# Nanobody variants against a Capnocytophaga dehydrogenase

The target was succinylglutamate-semialdehyde dehydrogenase from Capnocytophaga, in a sequence that may represent one domain. Its modelled site spanned helical surfaces and loops, including both ends of the chain. The binder was a 122-residue nanobody.

Target sequence: MNITLPPYATTEDLQKCMVIVREILDSKAITINDEQCQAIALEVMGISYAKGGDYSPEIIKSFAESYLKTSKYKE

Starting binder: QVQLQESGGGLVQPGGSLRLSCAASGFTFDDVGQSWVRQAPGEGREWVSRISIDDGTTYYADSVKGRFTIARDNVKNTLYLLMDSLKSDDTAVYYCANLDLSKDGSSLGKYWGQGTQVTVSS

This is the structural model for those sequences.
Amino acid sequence: MNITLPPYATTEDLQKCMVIVREILDSKAITINDEQCQAIALEVMGISYAKGGDYSPEIIKSFAESYLKTSKYKE
Amino acid sequence: QVQLQESGGGLVQPGGSLRLSCAASGFTFDDVGQSWVRQAPGEGREWVSRISIDDGTTYYADSVKGRFTIARDNVKNTLYLLMDSLKSDDTAVYYCANLDLSKDGSSLGKYWGQGTQVTVSS
């Protein structure tokens, strides 16, 4: 799947973000395919840039954790 | 299990407005798509907007900021994208996206709807 990266992002930034997303989901025992992982990473990077952040691992991890916590569990 | 259906696309002139809708069936608002992405002809998918279900915070890509508004309706389980001041560059298939983290799952559920075409043509 092709994606359009947010401004100033590189493919290395995308790959690092995908690793971070996968690590967070692995800790929750959730498996994703590359397409889903790319889509989530694209959103996390876009959100970071929109909030004035960068694509460093520390900043990306923070936004990824917030992104992956926003789905409410329905009990 | 979750079905996402986008609607509201169409052909408009530059400067026009559209309202896209994303409806979900068989679940509560928390399962409704929380994001919009788009894919222009011959290009990759581009993130457009997101609304946080926790506190309602909205986020927009720079390319649409000030022109698009994301909103949700908890009663109708519907996510909206209000598009104003449309440009030819906004021509794309628009998808709503939902992150559904399964507590028993070894994989994510469906992430995309089917898409709705927006065409801005002078």
């Amino acid at each position: 799947m092709n994606i359009t990266l947010p401004p100033y992002a590189t493919t290395e930034d995308l790959q690092k973000c995908m690793v971070i997303v996968r690590e967070i989901l692995d800790s929750k025992a959730i498996t994703i395919n590359d397409e889903q992982c790319q889509a989530i990473a694209l959103e996390v990077m876009g959100i970071s840039y929109a909030k004035g952040g960068d694509y460093s691992p520390e900043i990306i991890k923070s936004f990824a954790e917030s992104y992956l916590k926003t789905s409410k569990y329905k009990e | 299990q979750v079905q996402l259906q986008e609607s509201g696309g169409g052909l408009v002139q530059p400067g026009g407005s559209l309202r896209l809708s994303c409806a979900a069936s068989g679940f509560t608002f928390d399962d409704v798509g929380q994001s919009w992405v788009r894919q222009a002809p011959g290009e990759g998918r581009e993130w457009v907007s997101r609304i946080s279900i926790d506190d309602g915070t909205t986020y927009y890509a720079d390319s649409v900021k000030g022109r698009f508004t994301i909103a949700r309706d908890n009663v109708k389980n519907t996510l909206y994208l209000l598009m104003d001041s449309l440009k030819s560059d906004d021509t794309a298939v628009y998808y709503c996206a939902n992150l559904d983290l399964s507590k028993d799952g070894s994989s994510l559920g469906k992430y995309w709807g089917q898409g709705t075409q927006v065409t801005v043509s002078s």

All structures and effects on binding were computed rather than measured. Numbering is sequential along each chain and follows no antibody scheme. Every edit was made in the binder, on the running best.

## CDR1 and CDR3 contacts

In round 1, Val32Ile with Gly109Asp merited a look, because it improved predicted binding over the start. Val32 in CDR1 had no steady contact, whereas the longer Ile32 rested against target Leu68, a plausible hydrophobic gain. Position 109 in CDR3 only grazed target Gln36 before and after. Neither edit could be credited alone, and both were carried forward.

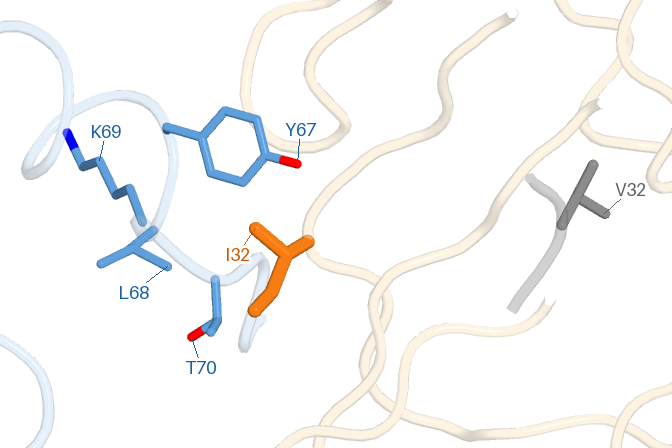
Val32Ile near target Tyr67, Leu68 and Thr70, with the old binder laid onto the new pose; close-ups show the old side chain gray, the new one orange and target residues blue. Throughout, dashed lines are the polar contacts of just the one model drawn; the text follows the consensus of the predictions, so the two can differ.

What happened to predicted binding with Ser35Glu and Ser107Leu in round 2 was that it fell sharply. Ser35 had hydrogen-bonded to target Glu43, while Ser107 had only brushed target Ile30 and Thr31. The variant could not be placed reliably, so its contacts were unknown, but a glutamate facing Glu43 would probably be repelled. Neither edit was kept.

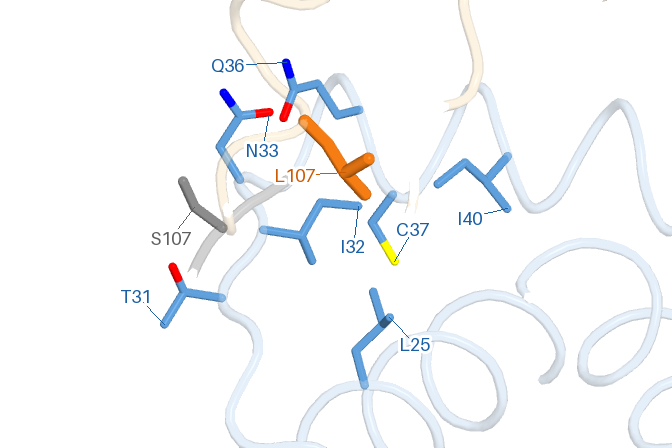
Ser107Leu laid onto the earlier pose, near target Thr31, Ile32 and Gln36.

For Phe29Ser with Leu101Ser in round 3, modelled binding went far down. Leu101 had leaned on target Ile30, a nonpolar contact that serine would struggle to replace. Phe29 had no steady target contact but may have supported the CDR1 fold. No dependable complex emerged, and the pair was dropped.

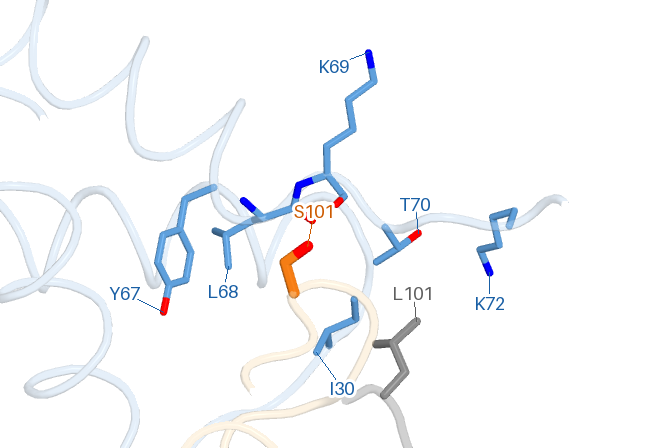
Leu101Ser laid onto the earlier pose, near target Ile30, Leu68 and Lys72.

## Around target Glu43, Tyr67 and Lys69

The Asp54Lys and Lys110Arg variant of round 4 was predicted to bind far less tightly than the running best, which stood. Asp54 had formed a salt bridge with target Lys69. Lys110 had formed one with target Glu43, hydrogen-bonded to Tyr67 and lain against Gln36 and Ala39. The new pose was uncertain, leaving charge repulsion at 54 and a poor fit of the broader arginine at 110 as possible causes.

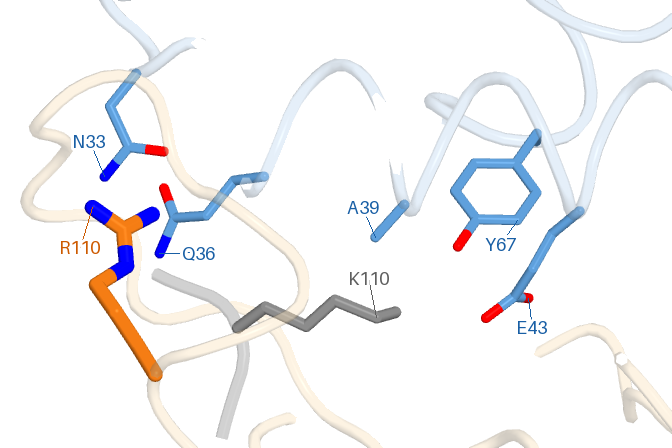
Lys110Arg laid onto the earlier pose, near target Gln36, Ala39, Glu43 and Tyr67.

Following Ser35Phe and Ser107Thr in round 5, the binder was expected to bind much less tightly, and the pair was discarded. Phenylalanine replaced the hydroxyl that had bonded to target Glu43 with a bulky ring. That seemed more disruptive than a conservative edit at the lightly engaged 107, although there was no reliable pose to confirm it.

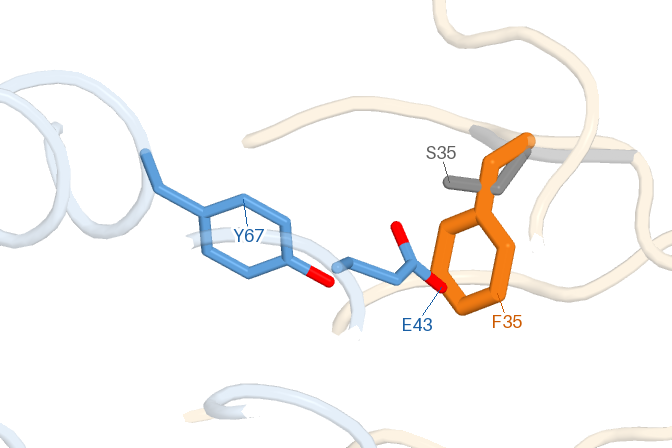
Ser35Phe laid onto the earlier pose, near target Glu43 and Tyr67.

The call for Arg50Met with Lys110Ala in round 6 was that predicted binding was far down. Both original residues had formed salt bridges with target Glu43 and hydrogen bonds with target Tyr67. Removing both positive charges probably left the glutamate poorly compensated. The variant had no credible placement and was not kept.

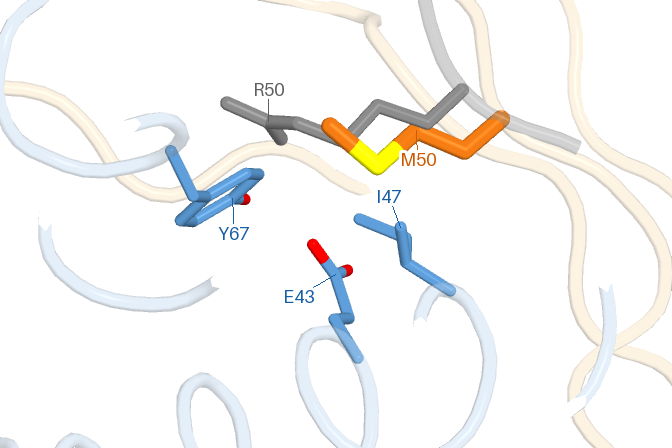
Arg50Met with target Glu43, Ile47 and Tyr67.

In round 7, Arg50Leu with Asp54Gly was notable because it severely impaired predicted binding. Leucine could not reproduce the arginine's polar bonds to target Glu43 and Tyr67, nor could glycine pair with target Lys69. Retaining binder Lys110 was not enough to preserve a well-defined complex, and the running best stayed.

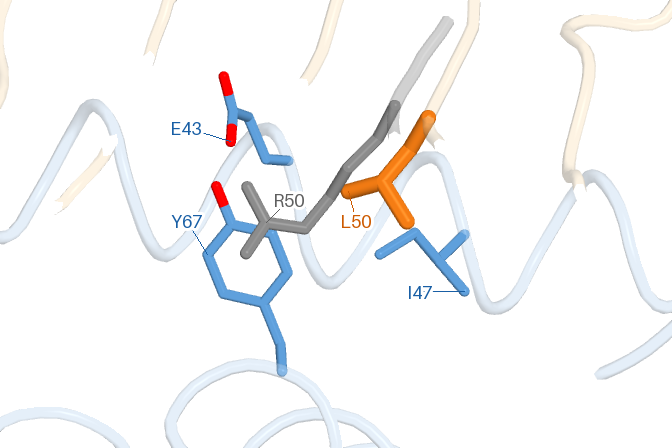
Arg50Leu with target Glu43, Ile47 and Tyr67.

## The target's Thr31 loop and neighbouring helices

With Ile32Val and Ser106Gly in round 8, what happened to computed binding was that it went down. Val32 lost the contact with target Leu68. Ser106 had hydrogen-bonded to target Thr31, whereas Gly106 only skimmed target residues 29 to 31, perhaps because glycine loosened CDR3. Target Gln36 gained a backbone hydrogen bond with binder Leu108 but lost its packing with Lys110. The edits were set aside.

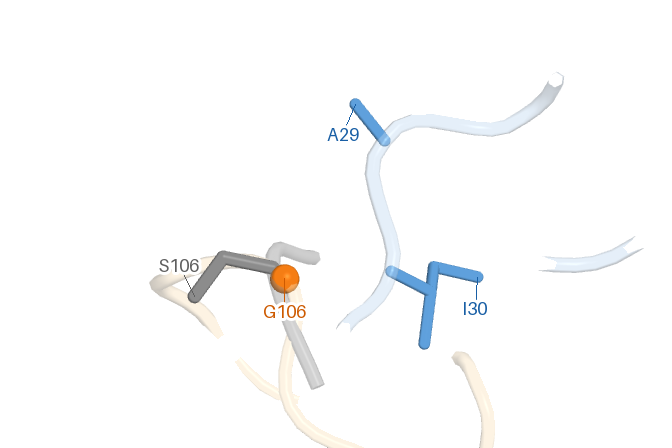
Ser106Gly with target Ala29 and Ile30.

For Ser35Gln with Asp54Glu in round 9, predicted binding dropped steeply, and neither was retained. Glutamine could in principle still hydrogen-bond to target Glu43, and glutamate could still pair with target Lys69. The lack of a trustworthy pose suggested that side-chain length mattered at one or both positions.

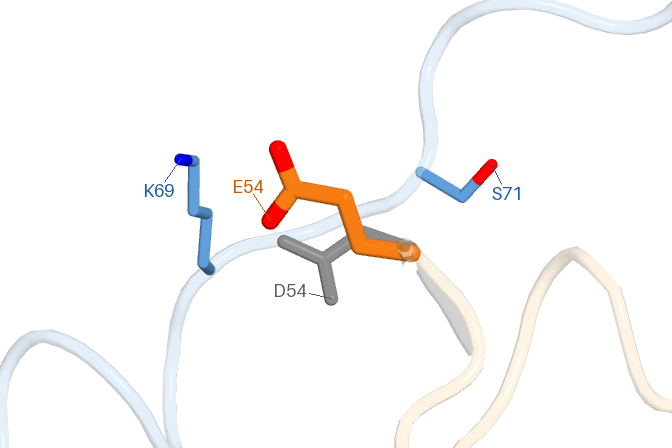
Asp54Glu laid onto the earlier pose, near target Lys69 and Ser71.

Round 10's variant, Ser35Ala with Leu108Asn, was modelled as binding far more weakly than the running best and was dropped. Alanine lacked the hydroxyl for target Glu43. Leu108 had nestled against target Leu25 and Ile30 while its backbone bonded to Thr31. Polar asparagine probably suited that hydrophobic patch poorly, though its contacts could not be determined.

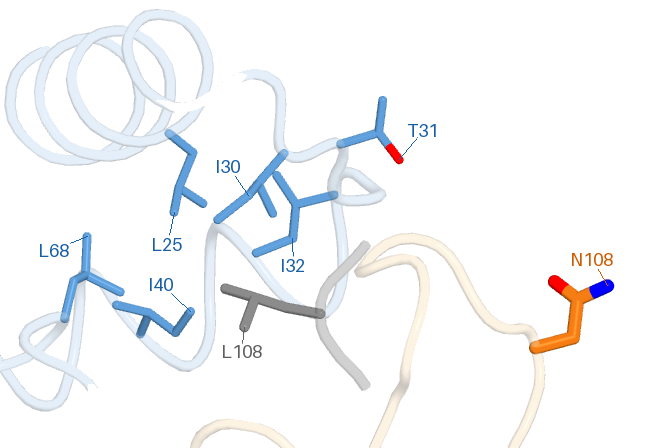
Leu108Asn laid onto the earlier pose, near target Leu25, Ile30 and Ile32.

After Ser106Gly and Asp109Gly in round 11, the binder was expected to hold the target far less tightly, and the running best stood. Ser106 had bonded to target Thr31 and Asp109 had merely grazed target Gln36; the variant had no settled pose. Round 8 shared Ser106Gly and suffered less, hinting that Asp109 mattered beyond its contacts, possibly through loop shape.

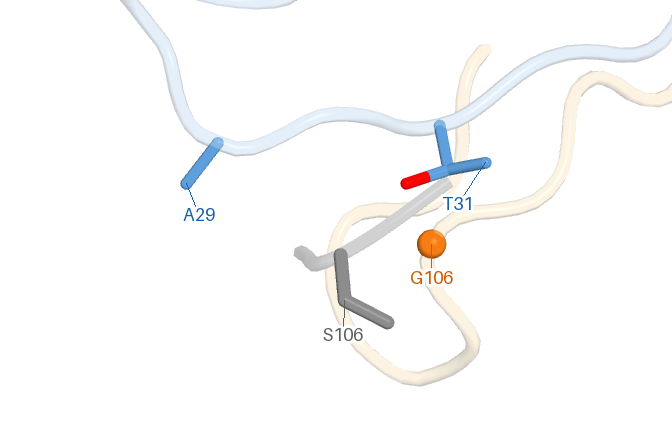
Ser106Gly with target Ala29 and Thr31.

## The target's helical face and C-terminal loop

For Arg50Ala with Leu101Met in round 12, the call was a large fall in predicted binding. Alanine could not supply the arginine's bonds to target Glu43 and Tyr67, while methionine at least kept a hydrophobic group where Leu101 had met target Ile30. The arginine was the likelier loss, but the complex was too uncertain to read. Neither edit advanced.

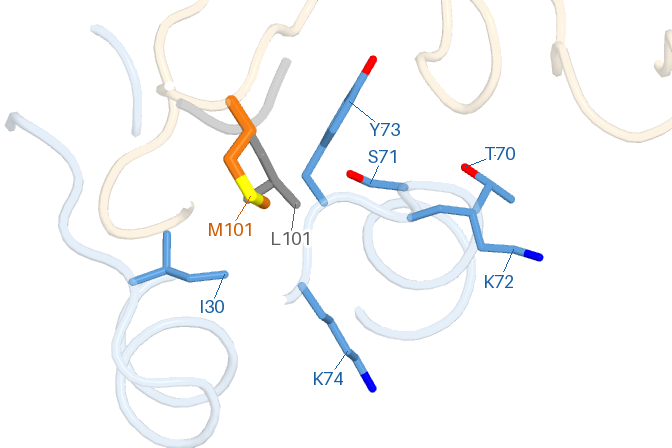
Leu101Met with target Ile30, Lys72 and Tyr73.

In round 13, Ile32Phe with Ser35Ala deserved attention because it greatly weakened modelled binding. Phenylalanine may have been too large where Ile32 met target Leu68, and alanine again removed the hydroxyl facing target Glu43. The variant could not be positioned with confidence and was discarded.

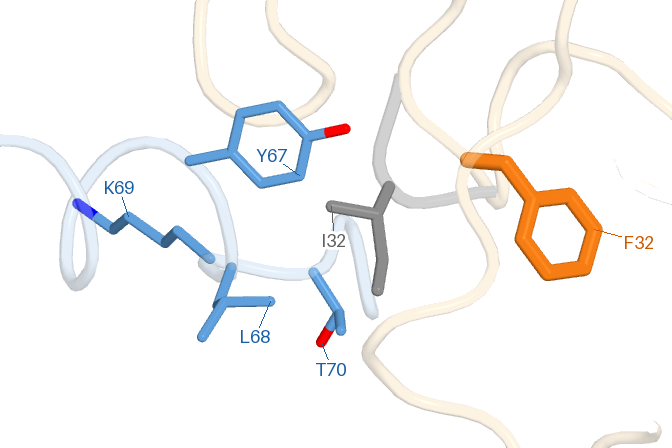
Ile32Phe laid onto the earlier pose, near target Tyr67, Leu68 and Thr70.

What Ile32Met and Leu101Lys did to predicted binding in round 14 was to lower it sharply. Branched hydrophobic residues touching target Leu68 and Ile30 gave way to flexible chains, one of them charged. Burying that lysine could have been costly, although no reliable pose showed it. The pair was not kept.

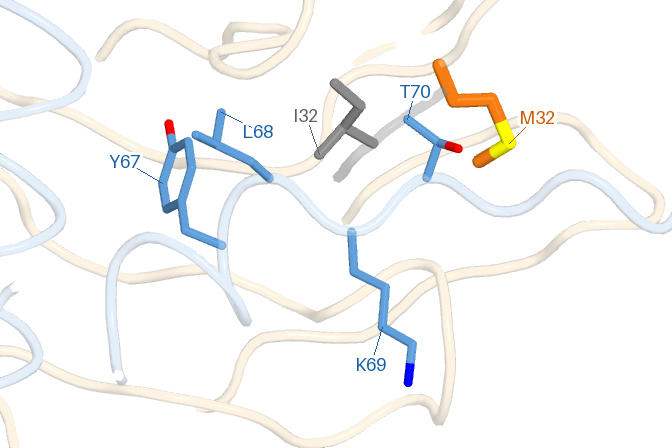
Ile32Met laid onto the earlier pose, near target Tyr67, Leu68 and Thr70.

For Asp30Glu with Gly105Ala in round 15, computed binding went far down, and the running best remained. Asp30 had only brushed target Ser71 and Lys72, and Gly105 target Ala29 and Ile30. Such faint contacts did not explain the loss of a defined pose. Gly105 may have allowed a backbone turn unfavorable for alanine.

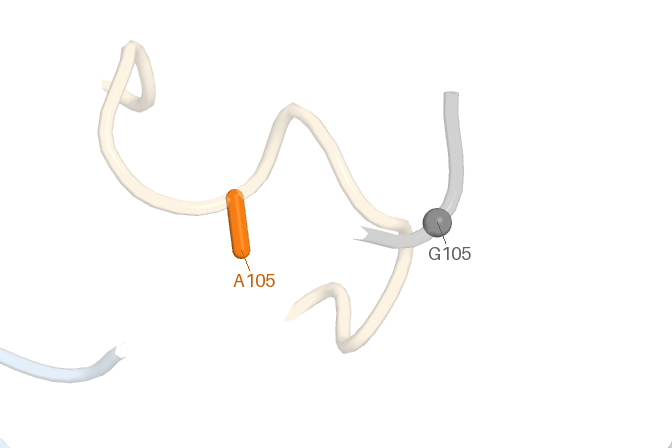
Gly105Ala laid onto the earlier pose, with no target residue near enough to draw.

The Asp30Asn and Ile53Ala variant of round 16 was predicted to bind far more tightly than the running best, and replaced it. Asn30 only grazed target Lys72, and position 53 had no steady contact before or after, so direct contacts did not explain the gain. Elsewhere, binder Leu101 settled against target Lys72 and binder Leu108 gained a backbone hydrogen bond with target Gln36. Binder Arg50 lost its salt bridge to target Glu43, and binder Lys110 its hydrogen bond to target Tyr67. The loops may have seated differently.

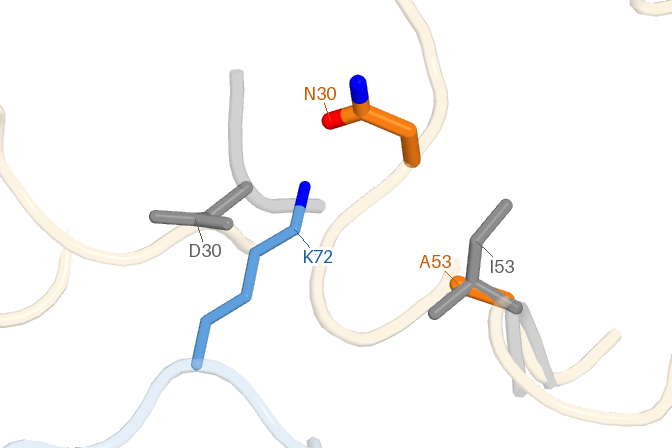
Asp30Asn and Ile53Ala with target Lys72, the old binder laid onto the new pose.

Following Arg50Glu and Ser106Thr in round 17, the binder was expected to bind much more weakly, and both edits were dropped. Arg50 had still held target Tyr67 through packing and hydrogen bonds, and glutamate would put a like charge near target Glu43. The branched Thr106 might also have disturbed bonding to target Thr31. The new contacts were unresolved.

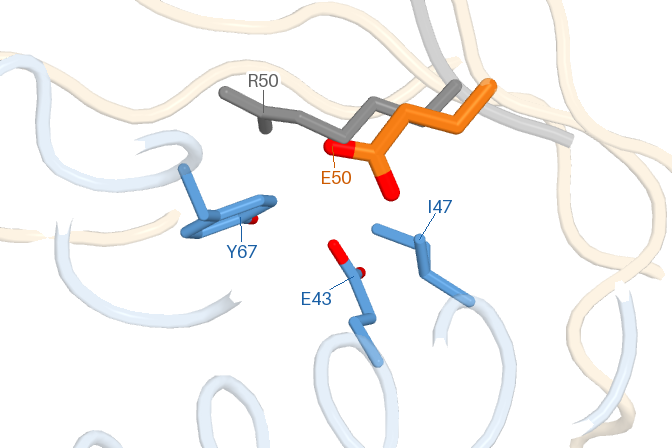
Arg50Glu with target Glu43, Ile47 and Tyr67.

The call for Asp31Ile with Lys103Glu in round 18 was that predicted binding was up, and both were carried forward. Asp31 had formed a salt bridge with target Lys72 and a backbone hydrogen bond with target Thr70. Ile31 made no steady contact, nor did either residue at 103, so the benefit was probably indirect. Binder Asn30 now lay against target Lys72, and binder Arg50 regained its salt bridge to target Glu43. Target Gln36 hydrogen-bonded with binder Asp109 in place of Leu108.

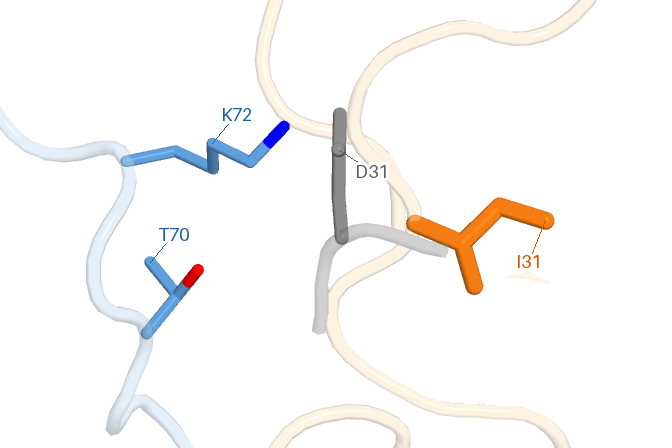
Asp31Ile with target Thr70 and Lys72.

In round 19, Ser35Gln with Asp54Tyr merited a look, because it strongly impaired predicted binding. Ser35 had bonded to target Glu43 and Asp54 had rested against target Lys69. Both replacements were larger and may have crowded these contacts, though no dependable pose was obtained. The running best was unchanged.

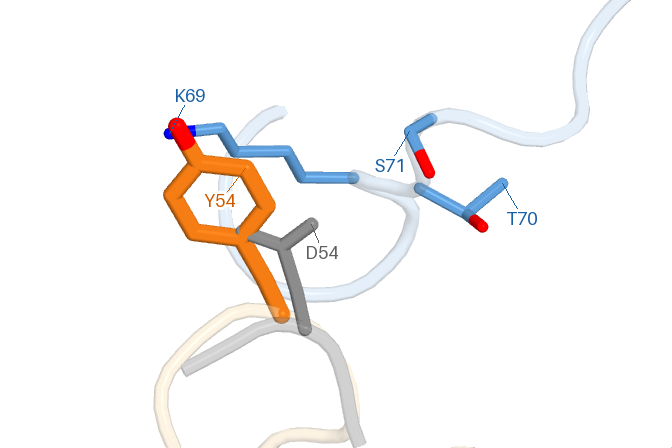
Asp54Tyr laid onto the earlier pose, near target Lys69, Thr70 and Ser71.

## The interface as a whole

The best design overall came from round 18 and carried Asp30Asn, Asp31Ile, Val32Ile, Ile53Ala, Lys103Glu and Gly109Asp. Its predicted binding was far better than that of the start, and its interface was modelled with confidence.

Final binder: QVQLQESGGGLVQPGGSLRLSCAASGFTFNIIGQSWVRQAPGEGREWVSRISADDGTTYYADSVKGRFTIARDNVKNTLYLLMDSLKSDDTAVYYCANLDLSEDGSSLDKYWGQGTQVTVSS

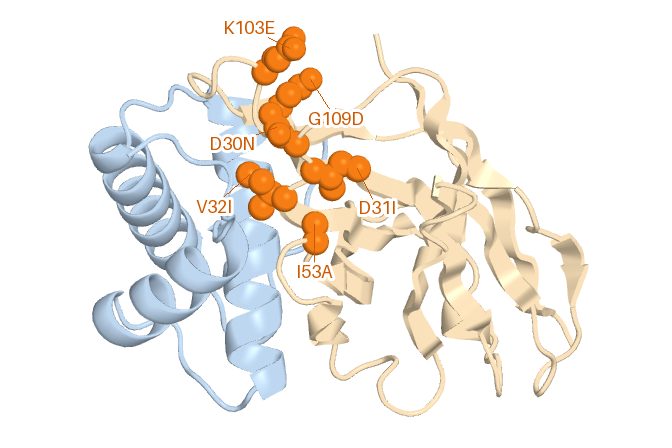
The final complex, with the target pale blue, the binder pale orange and side chains that differ from the start as orange spheres.

The predictions favored a polar centre of small Ser35 and positive Arg50 and Lys110 around target Glu43, with both basic residues also bonding to target Tyr67. Hydrophobic contacts surrounded it: binder Ile32 on target Leu68, Leu99 on target Ile40 and Tyr67, Leu101 on target Lys72 and Tyr73, and Leu108 on target Leu25, Ile30 and Ile32. Binder Ser106 and Leu108 paired their backbones with target Thr31, and the short, acidic Asp54 sat against target Lys69. Framework Gly44, Arg45, Trp47 and Trp112 also engaged the target but were never varied.

Because edits came in pairs, preferences at single positions remained inferences. Within that limit, the predictions disfavored enlarging binder Ser35 or removing its hydroxyl, replacing Arg50, Asp54 or Lys110, making Leu101 or Leu108 polar, and adding or removing glycine in CDR3. They favored isoleucine at 32 over valine, methionine or phenylalanine. Overall, they favored preserving the centre and varying lightly engaged loop positions, although even there a conservative-looking pair of edits could be costly.